# Fitting a minibinder to lysozyme

The starting design is a helical minibinder of 67 residues, modelled against a lysozyme.

Target sequence: MPYHLLTQFKKPKRTVTRAFLHCSASNKPEHDNPNVIGKWHRERGFSSIGYHFVITKDGSVWTGRDIEFTPAAQQGNNRATIAICLTGLAEFSEAQFKSLRDLCHEINEEYESEITFHGHCEVSAKSCPVFDYRQVLNLSPDGRLNQRSA

Starting binder sequence: NITEDDLVGRFDRFAASRPSRREFRRFIRRLRREARREGMSEAEFEEVADEIRRAYEFMLEHPELFQ

Modelled complex:
Amino acid sequence: MPYHLLTQFKKPKRTVTRAFLHCSASNKPEHDNPNVIGKWHRERGFSSIGYHFVITKDGSVWTGRDIEFTPAAQQGNNRATIAICLTGLAEFSEAQFKSLRDLCHEINEEYESEITFHGHCEVSAKSCPVFDYRQVLNLSPDGRLNQRSA
Amino acid sequence: NITEDDLVGRFDRFAASRPSRREFRRFIRRLRREARREGMSEAEFEEVADEIRRAYEFMLEHPELFQ
């Protein structure tokens, strides 16, 4: 599947109630792209890359798995979710965090604030996404995205 | 017991082979038998199966996205 820069988030027809945040768990520059992740996921037997969006170190937002498909990202919790991955492990750029905020606010608006945002670690023993997503997104304790001031 | 998330995951792995419509119908029949055996109600199965059918039809309509 060719990977393209996201132009505008469009809500899928399927029900979505949660978005999950991930990291790729690699700081290697050659892993800073959706192609490598897609290769890993196809080698695992998935039909395509498991994440809907990949945010690379320069802040580019790439589309991955088509939004109409359930992701393959958080085992046991995939249905009714959107999956977003930032490339990296211990170091993430401010460009990535800006793009993550912009994307999550766009999603939140399309779902009329009826969607919650979560880290993979909320449903797994792993520390993924490693970065402080609650602080980056200014989330309420239940995962609601607070409105940006107008 | 088998969950709705398990059913969607099985479709994901099955879809990697780019199945024909005939293969997909057979897959749905097998999936229904297994779900019934595991205690899933017909109503629960049909809700998930409708999601799976929509995903399959989208894949057929947009083959360029699954190259």

Every structure and outcome here comes from computer prediction, not from a laboratory measurement.

Along the binder's first helix, E4 forms a salt bridge with target R79, D5 hydrogen-bonds to the backbone of target G76, N78 and R79, and V8 rests against target T70 and R79. Binder D12, R13, A16 and R18 meet target R44, F46, S47 and R65. From the third helix, binder E51 reaches target T70 and R79, while binder A55, F58 and M59 join F66 around target F69.

Each mutant is compared with the template, meaning the best design so far.

## D12E

Is D12E a gain or a loss for binding? Seemingly a large loss, by prediction. In the first helix, binder D12 hydrogen-bonds to target S47, including its backbone, and pairs with target R65. Glutamate keeps the charge, but the mutant cannot be placed reliably. The extra carbon probably pushes the carboxylate out of register with these partners.

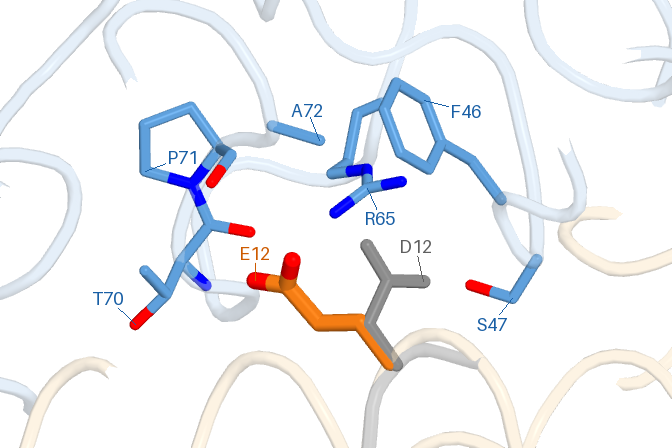
D12E overlaid on the template's pose near target F46, S47 and R65, with the old side chain gray, the new one orange and target residues blue. Here and below, any dashes link polar atoms that lie close in one sampled model; the text goes by what most predictions agree on, which may be fewer bonds.

## V48L

Does V48L weaken binding? Yes, it is predicted to. Binder V48, in the third helix, only grazes target R79, and with leucine the binding arrangement becomes uncertain. The longer side chain may fit this spot poorly, though so light a contact explains little.

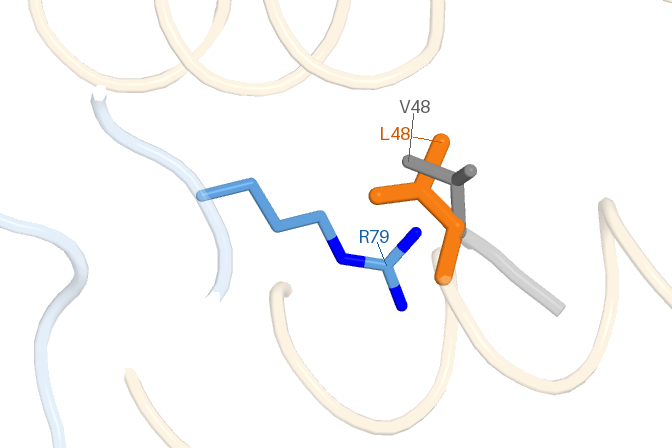
V48L beside target R79.

## E47M

Does E47M help or hurt? Neither, in the model. Glutamate and methionine both just brush target R79 from the binder's third helix. E47 makes no salt bridge there, which may be why its charge is dispensable.

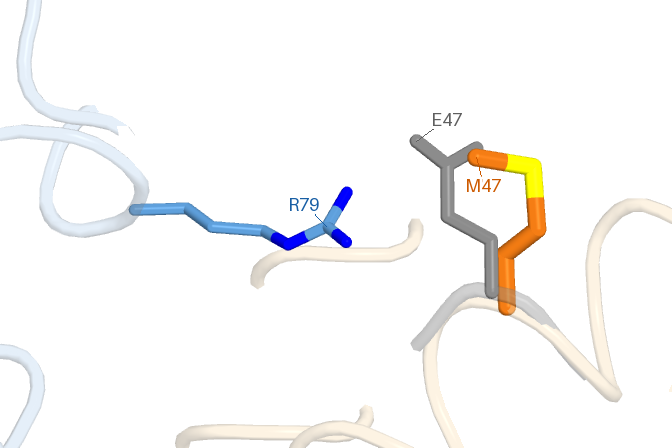
E47M beside target R79.

## E51D

Should we keep E51D, cut it, or be indifferent? Cut it; predicted binding worsens sharply. Binder E51 hydrogen-bonds to target T70 and forms a salt bridge with target R79. The aspartate mutant has no dependable pose. Perhaps, as this template sits, the shorter acid cannot make enough of those contacts.

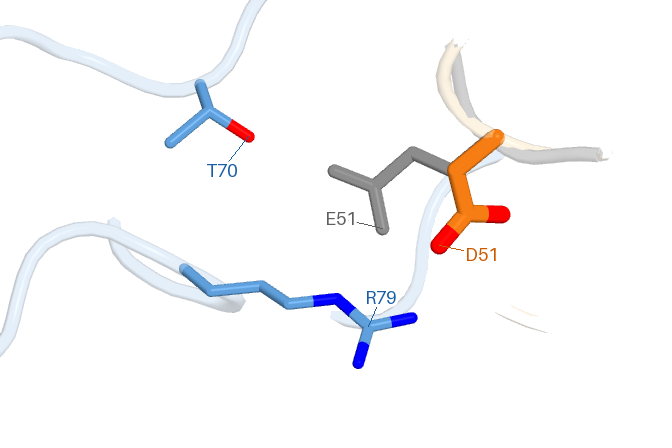
E51D overlaid on the template's pose near target T70 and R79.

## Q67L

Is the Q67L mutant a weaker or stronger partner? Apparently neither, as modelled. The binder's last residue lies in a loop and makes no lasting target contact as glutamine or leucine, so the added hydrophobic surface seems to find nothing to cover.

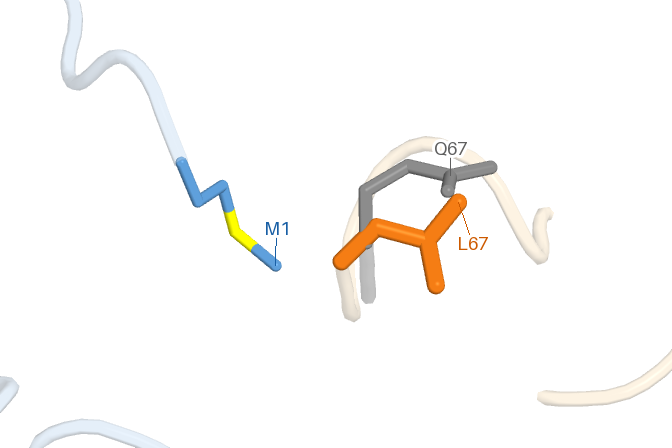
Q67L with target M1.

## D5S

Does D5S come out as a gain or a loss? The prediction is a heavy loss. Binder D5 nestles against target G76 and N78 and hydrogen-bonds to their backbone and that of R79. With serine, no trustworthy pose emerges. A carboxylate can accept bonds from several backbone NH groups at once, a job that a short, neutral hydroxyl probably cannot take over.

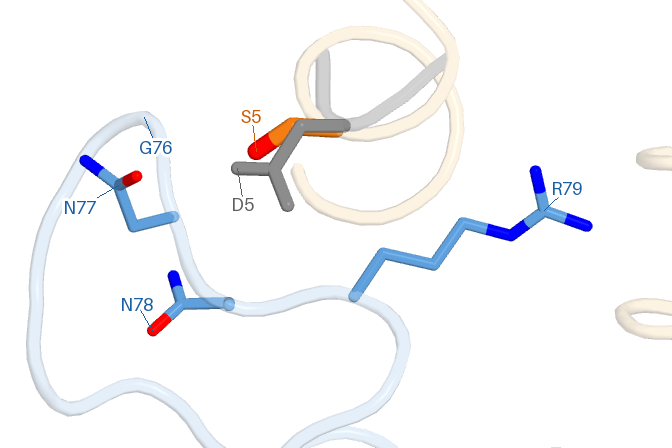
D5S overlaid on the template's pose near target G76, N77, N78 and R79.

## D12H

Does D12H weaken binding? Yes, greatly, according to the model. Histidine replaces the binder acid that links target S47 and R65, and the complex loses its well-defined arrangement. The ring is bulkier and lacks the negative charge. Together with D12E, this suggests that the site needs both aspartate's size and its charge.

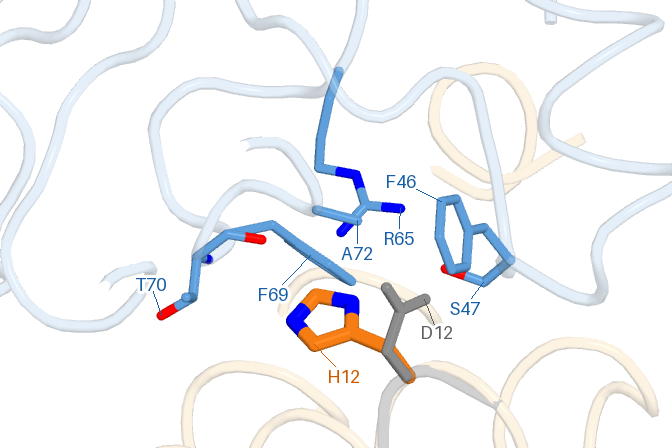
D12H overlaid on the template's pose near target F46, S47 and R65.

## R13L

Does R13L help or hurt? It hurts predicted binding badly. Binder R13, in the first helix, lies against target F46 and hydrogen-bonds to the backbone of target R44. The leucine mutant's placement is doubtful. Leucine might cover an aromatic ring, but its side chain cannot donate a hydrogen bond, so arginine's reach and polar tip probably matter.

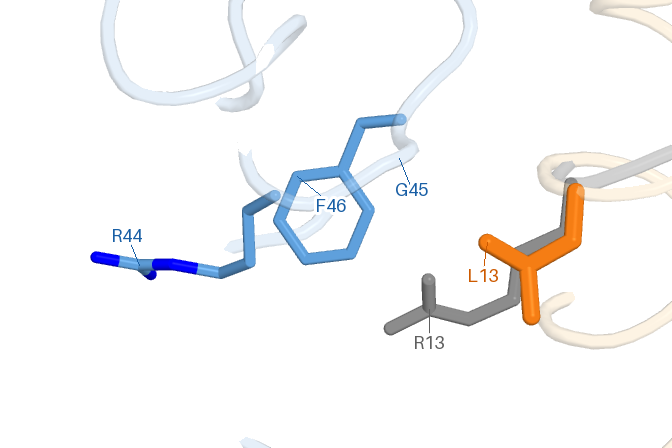
R13L beside target R44, G45 and F46.

## R18I

What is the call on R18I? Cut; modelled binding worsens. From the loop after the first helix, binder R18 hydrogen-bonds to the backbone of target S47. Isoleucine has no polar group to offer in its place, which may explain why the mutant finds no clear position on the target.

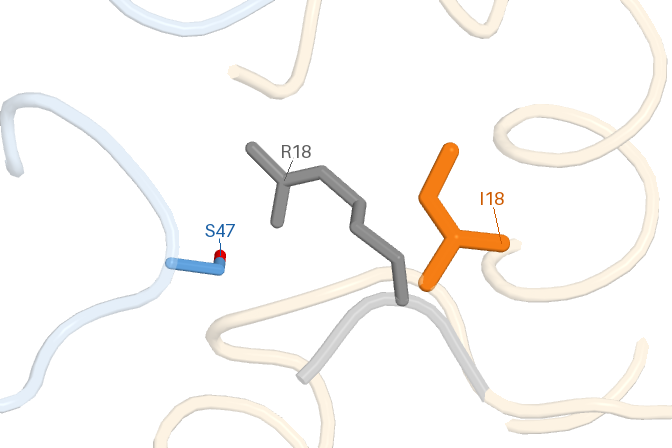
R18I beside target S47.

## E51K

Does E51K make a weaker or stronger partner? Far weaker, the prediction indicates. Binder E51's bonds to target T70 and R79 give way to an uncertain pose. Lysine puts a positive charge where an acid paired with arginine, plausibly turning attraction into repulsion.

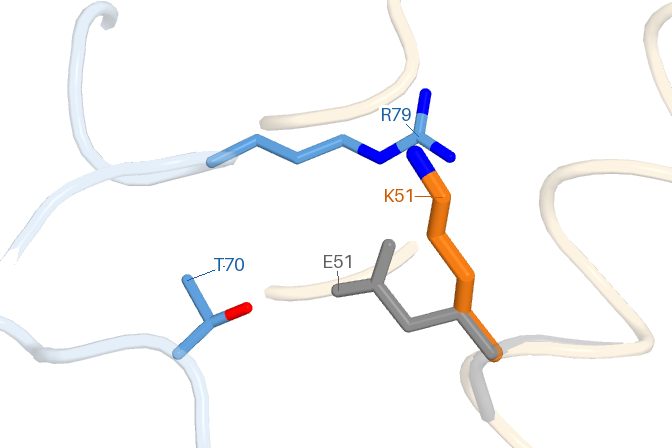
E51K overlaid on the template's pose near target T70 and R79.

## E51I

Is E51I a gain or a loss? A large loss is predicted. Isoleucine can neither hydrogen-bond to target T70 nor pair with target R79, and again no reliable pose results. Since it brings no positive charge, simply losing the binder's acid seems enough to do the damage.

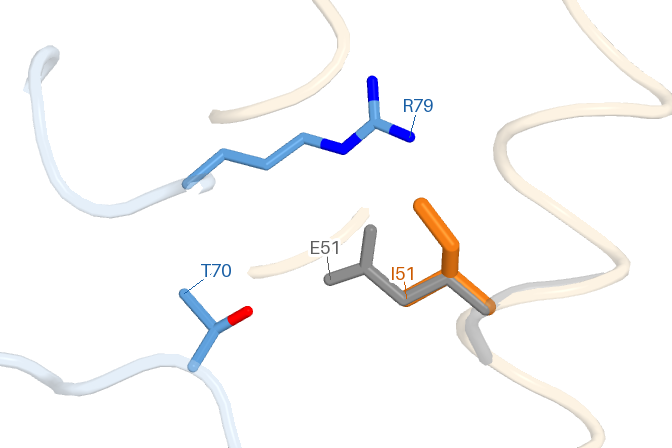
E51I overlaid on the template's pose near target T70 and R79.

## D5P

Is binding weakened by D5P? Yes, in the model. Proline removes the binder carboxylate that holds the target backbone at G76, N78 and R79, leaving the placement unclear. The setback is smaller than with serine, for reasons the contacts do not reveal; proline is often tolerated near the start of a helix.

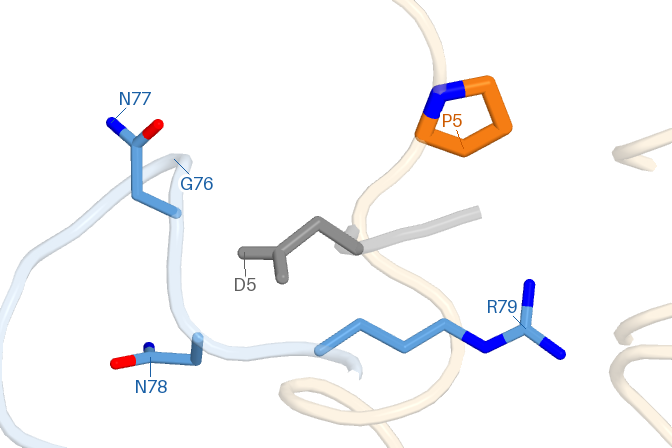
D5P overlaid on the template's pose near target G76, N77, N78 and R79.

## F58I

Does F58I help or hurt? It helps predicted binding greatly. In the third helix, binder F58 leans on target D66 and F69, whereas I58 meets target E68 and F69. Elsewhere, binder E51 gains contact with target R14, and binder R54 with target K13. The smaller hydrophobic side chain may let the helix settle closer to the target. This mutant becomes the template.

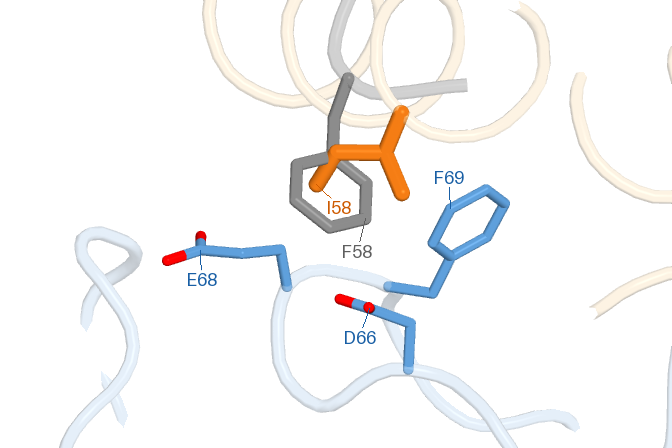
F58I beside target D66, E68 and F69.

## S17K

Keep S17K, cut it, or stay indifferent? Keep it; computed binding improves. Neither serine nor lysine at this end of the binder's first helix touches the target consistently, so contacts do not explain the gain. Lysine generally favors helices more than serine does and might steady the fold. The template now carries F58I and S17K.

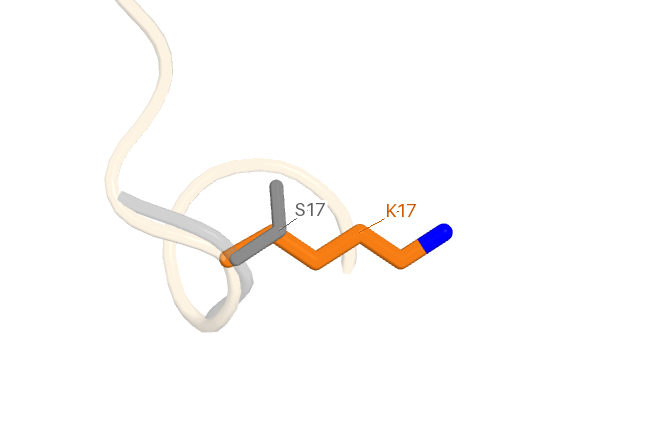
S17K, with no target residue close enough to be drawn.

## V8L

Is the V8L mutant a weaker or stronger partner? Apparently neither, by prediction. Leucine touches target T70 and R79 just as binder V8 does, while binder V48 loses the contact it makes with R79 in this template. There seems to be room for the larger side chain, but no net reward.

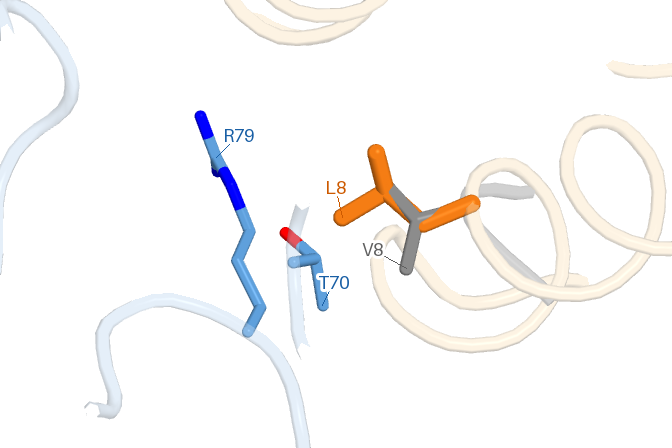
V8L beside target T70 and R79.

## R13P

Would R13P be a gain or a loss? Seemingly a severe loss, as computed. Binder R13's contacts with target R44 and F46 are replaced by an ill-defined pose. Like leucine, proline cannot supply the side-chain hydrogen bond, and this far into the helix it may also distort the backbone beside binder D12.

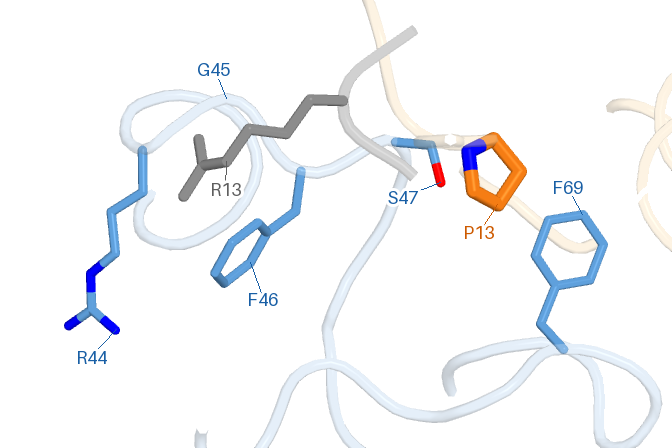
R13P overlaid on the template's pose near target R44, F46 and S47.

## E51D with I58 and K17 in place

Does E51D weaken binding in this template? No, it is predicted to strengthen it. Binder D51 keeps glutamate's salt bridge with target R79 and its contact with target R14, but gives up the hydrogen bond to target T70. Binder V8 also parts from target R79, and binder I58 from target F69, so the contacts offer no simple reason for the gain.

The same mutation fared very badly in the starting design. The contact with target R14 that arrived with F58I may now let a shorter acid suffice, although the roles of F58I and S17K in this reversal are not tested separately. E51D joins them in the template.

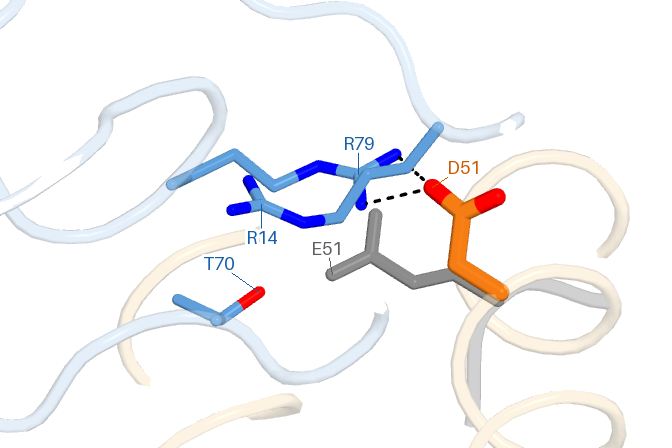
E51D beside target R14, T70 and R79.

## V48A

Does V48A help or hurt? It hurts a great deal, in the model. Binder V48 sits against target R79, which alanine hardly reaches. At target F69, binder I58 regains contact and binder F11 loses it, hinting at a wider shift. With leucine also unfavorable earlier, valine's intermediate size and branched shape appear to suit this position.

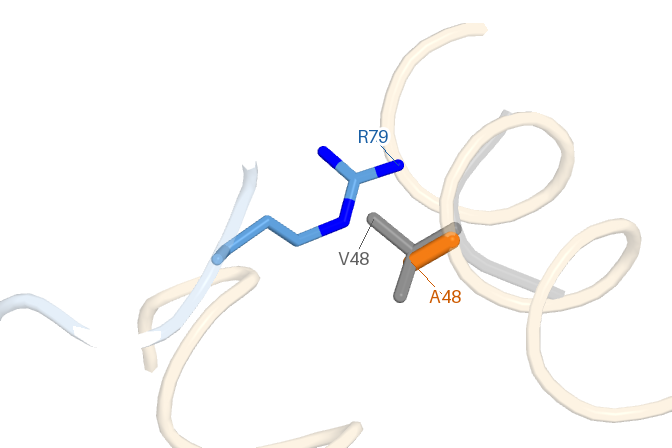
V48A beside target R79.

## V8Y

What is the verdict on V8Y? Indifferent; predicted binding is about flat. Binder V8 here touches target T70, and tyrosine adds target R79. However, binder V48 loses its contact with R79 and binder D51 loses its salt bridge to it. As with leucine, extra bulk seems to trade contacts around this arginine without a net benefit. The template stays unchanged.

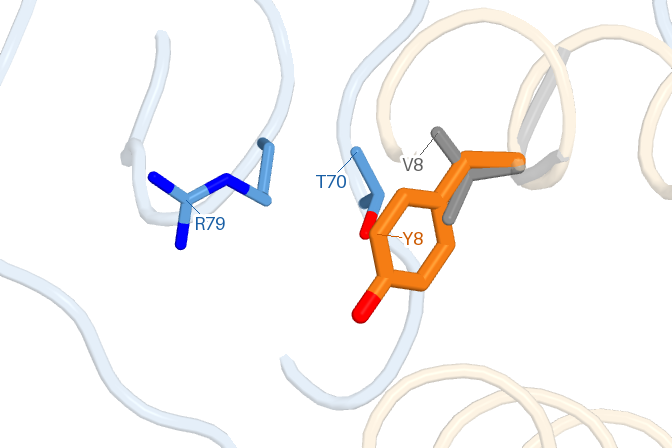
V8Y beside target T70 and R79.

## The resulting design

The best design carries S17K, E51D and F58I. It is predicted to bind far better than the starting design, with a confidently modelled interface.

Final binder sequence: NITEDDLVGRFDRFAAKRPSRREFRRFIRRLRREARREGMSEAEFEEVADDIRRAYEIMLEHPELFQ

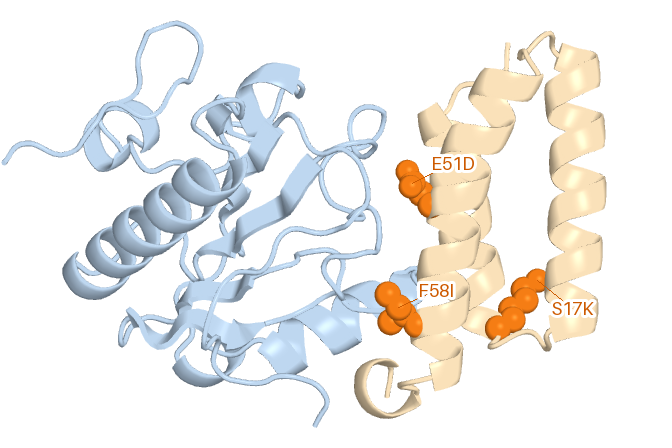
The whole final complex, with the target pale blue, the binder pale orange and the side chains that differ from the start as orange spheres.

## What this target wants from a binder

The site is mostly loops, and the predictions favor polar side chains that hold their exposed backbone. That means aspartate at binder position 5 for target G76 to R79, and aspartate at 12 for target S47 and the charge of R65. Arginine is favored at binder 13, against target R44 and F46, and at 18, for target S47, although there it also lies near the like charge of target R42.

Around target R79, the predictions favor valine at binder 48 and an acid at 51: glutamate in the starting design, aspartate once I58 and K17 are present. Binder E4 adds another salt bridge, but is untested.

Target F69 is covered by binder F11, A55, M59 and F66, also untested. Next to them, isoleucine is favored over phenylalanine at binder 58, ending up against target D66 and E68, while binder R54 pairs with E68. Lysine is preferred to serine at binder 17 despite making no steady contact, and binder positions 8, 47 and 67 tolerate the changes tried.

The predictions argue against lengthening or replacing binder D12, removing the acid at 5 or 51, swapping R13 or R18 for a nonpolar residue, and resizing V48. They also favor retesting a rejected mutation once its surroundings have changed.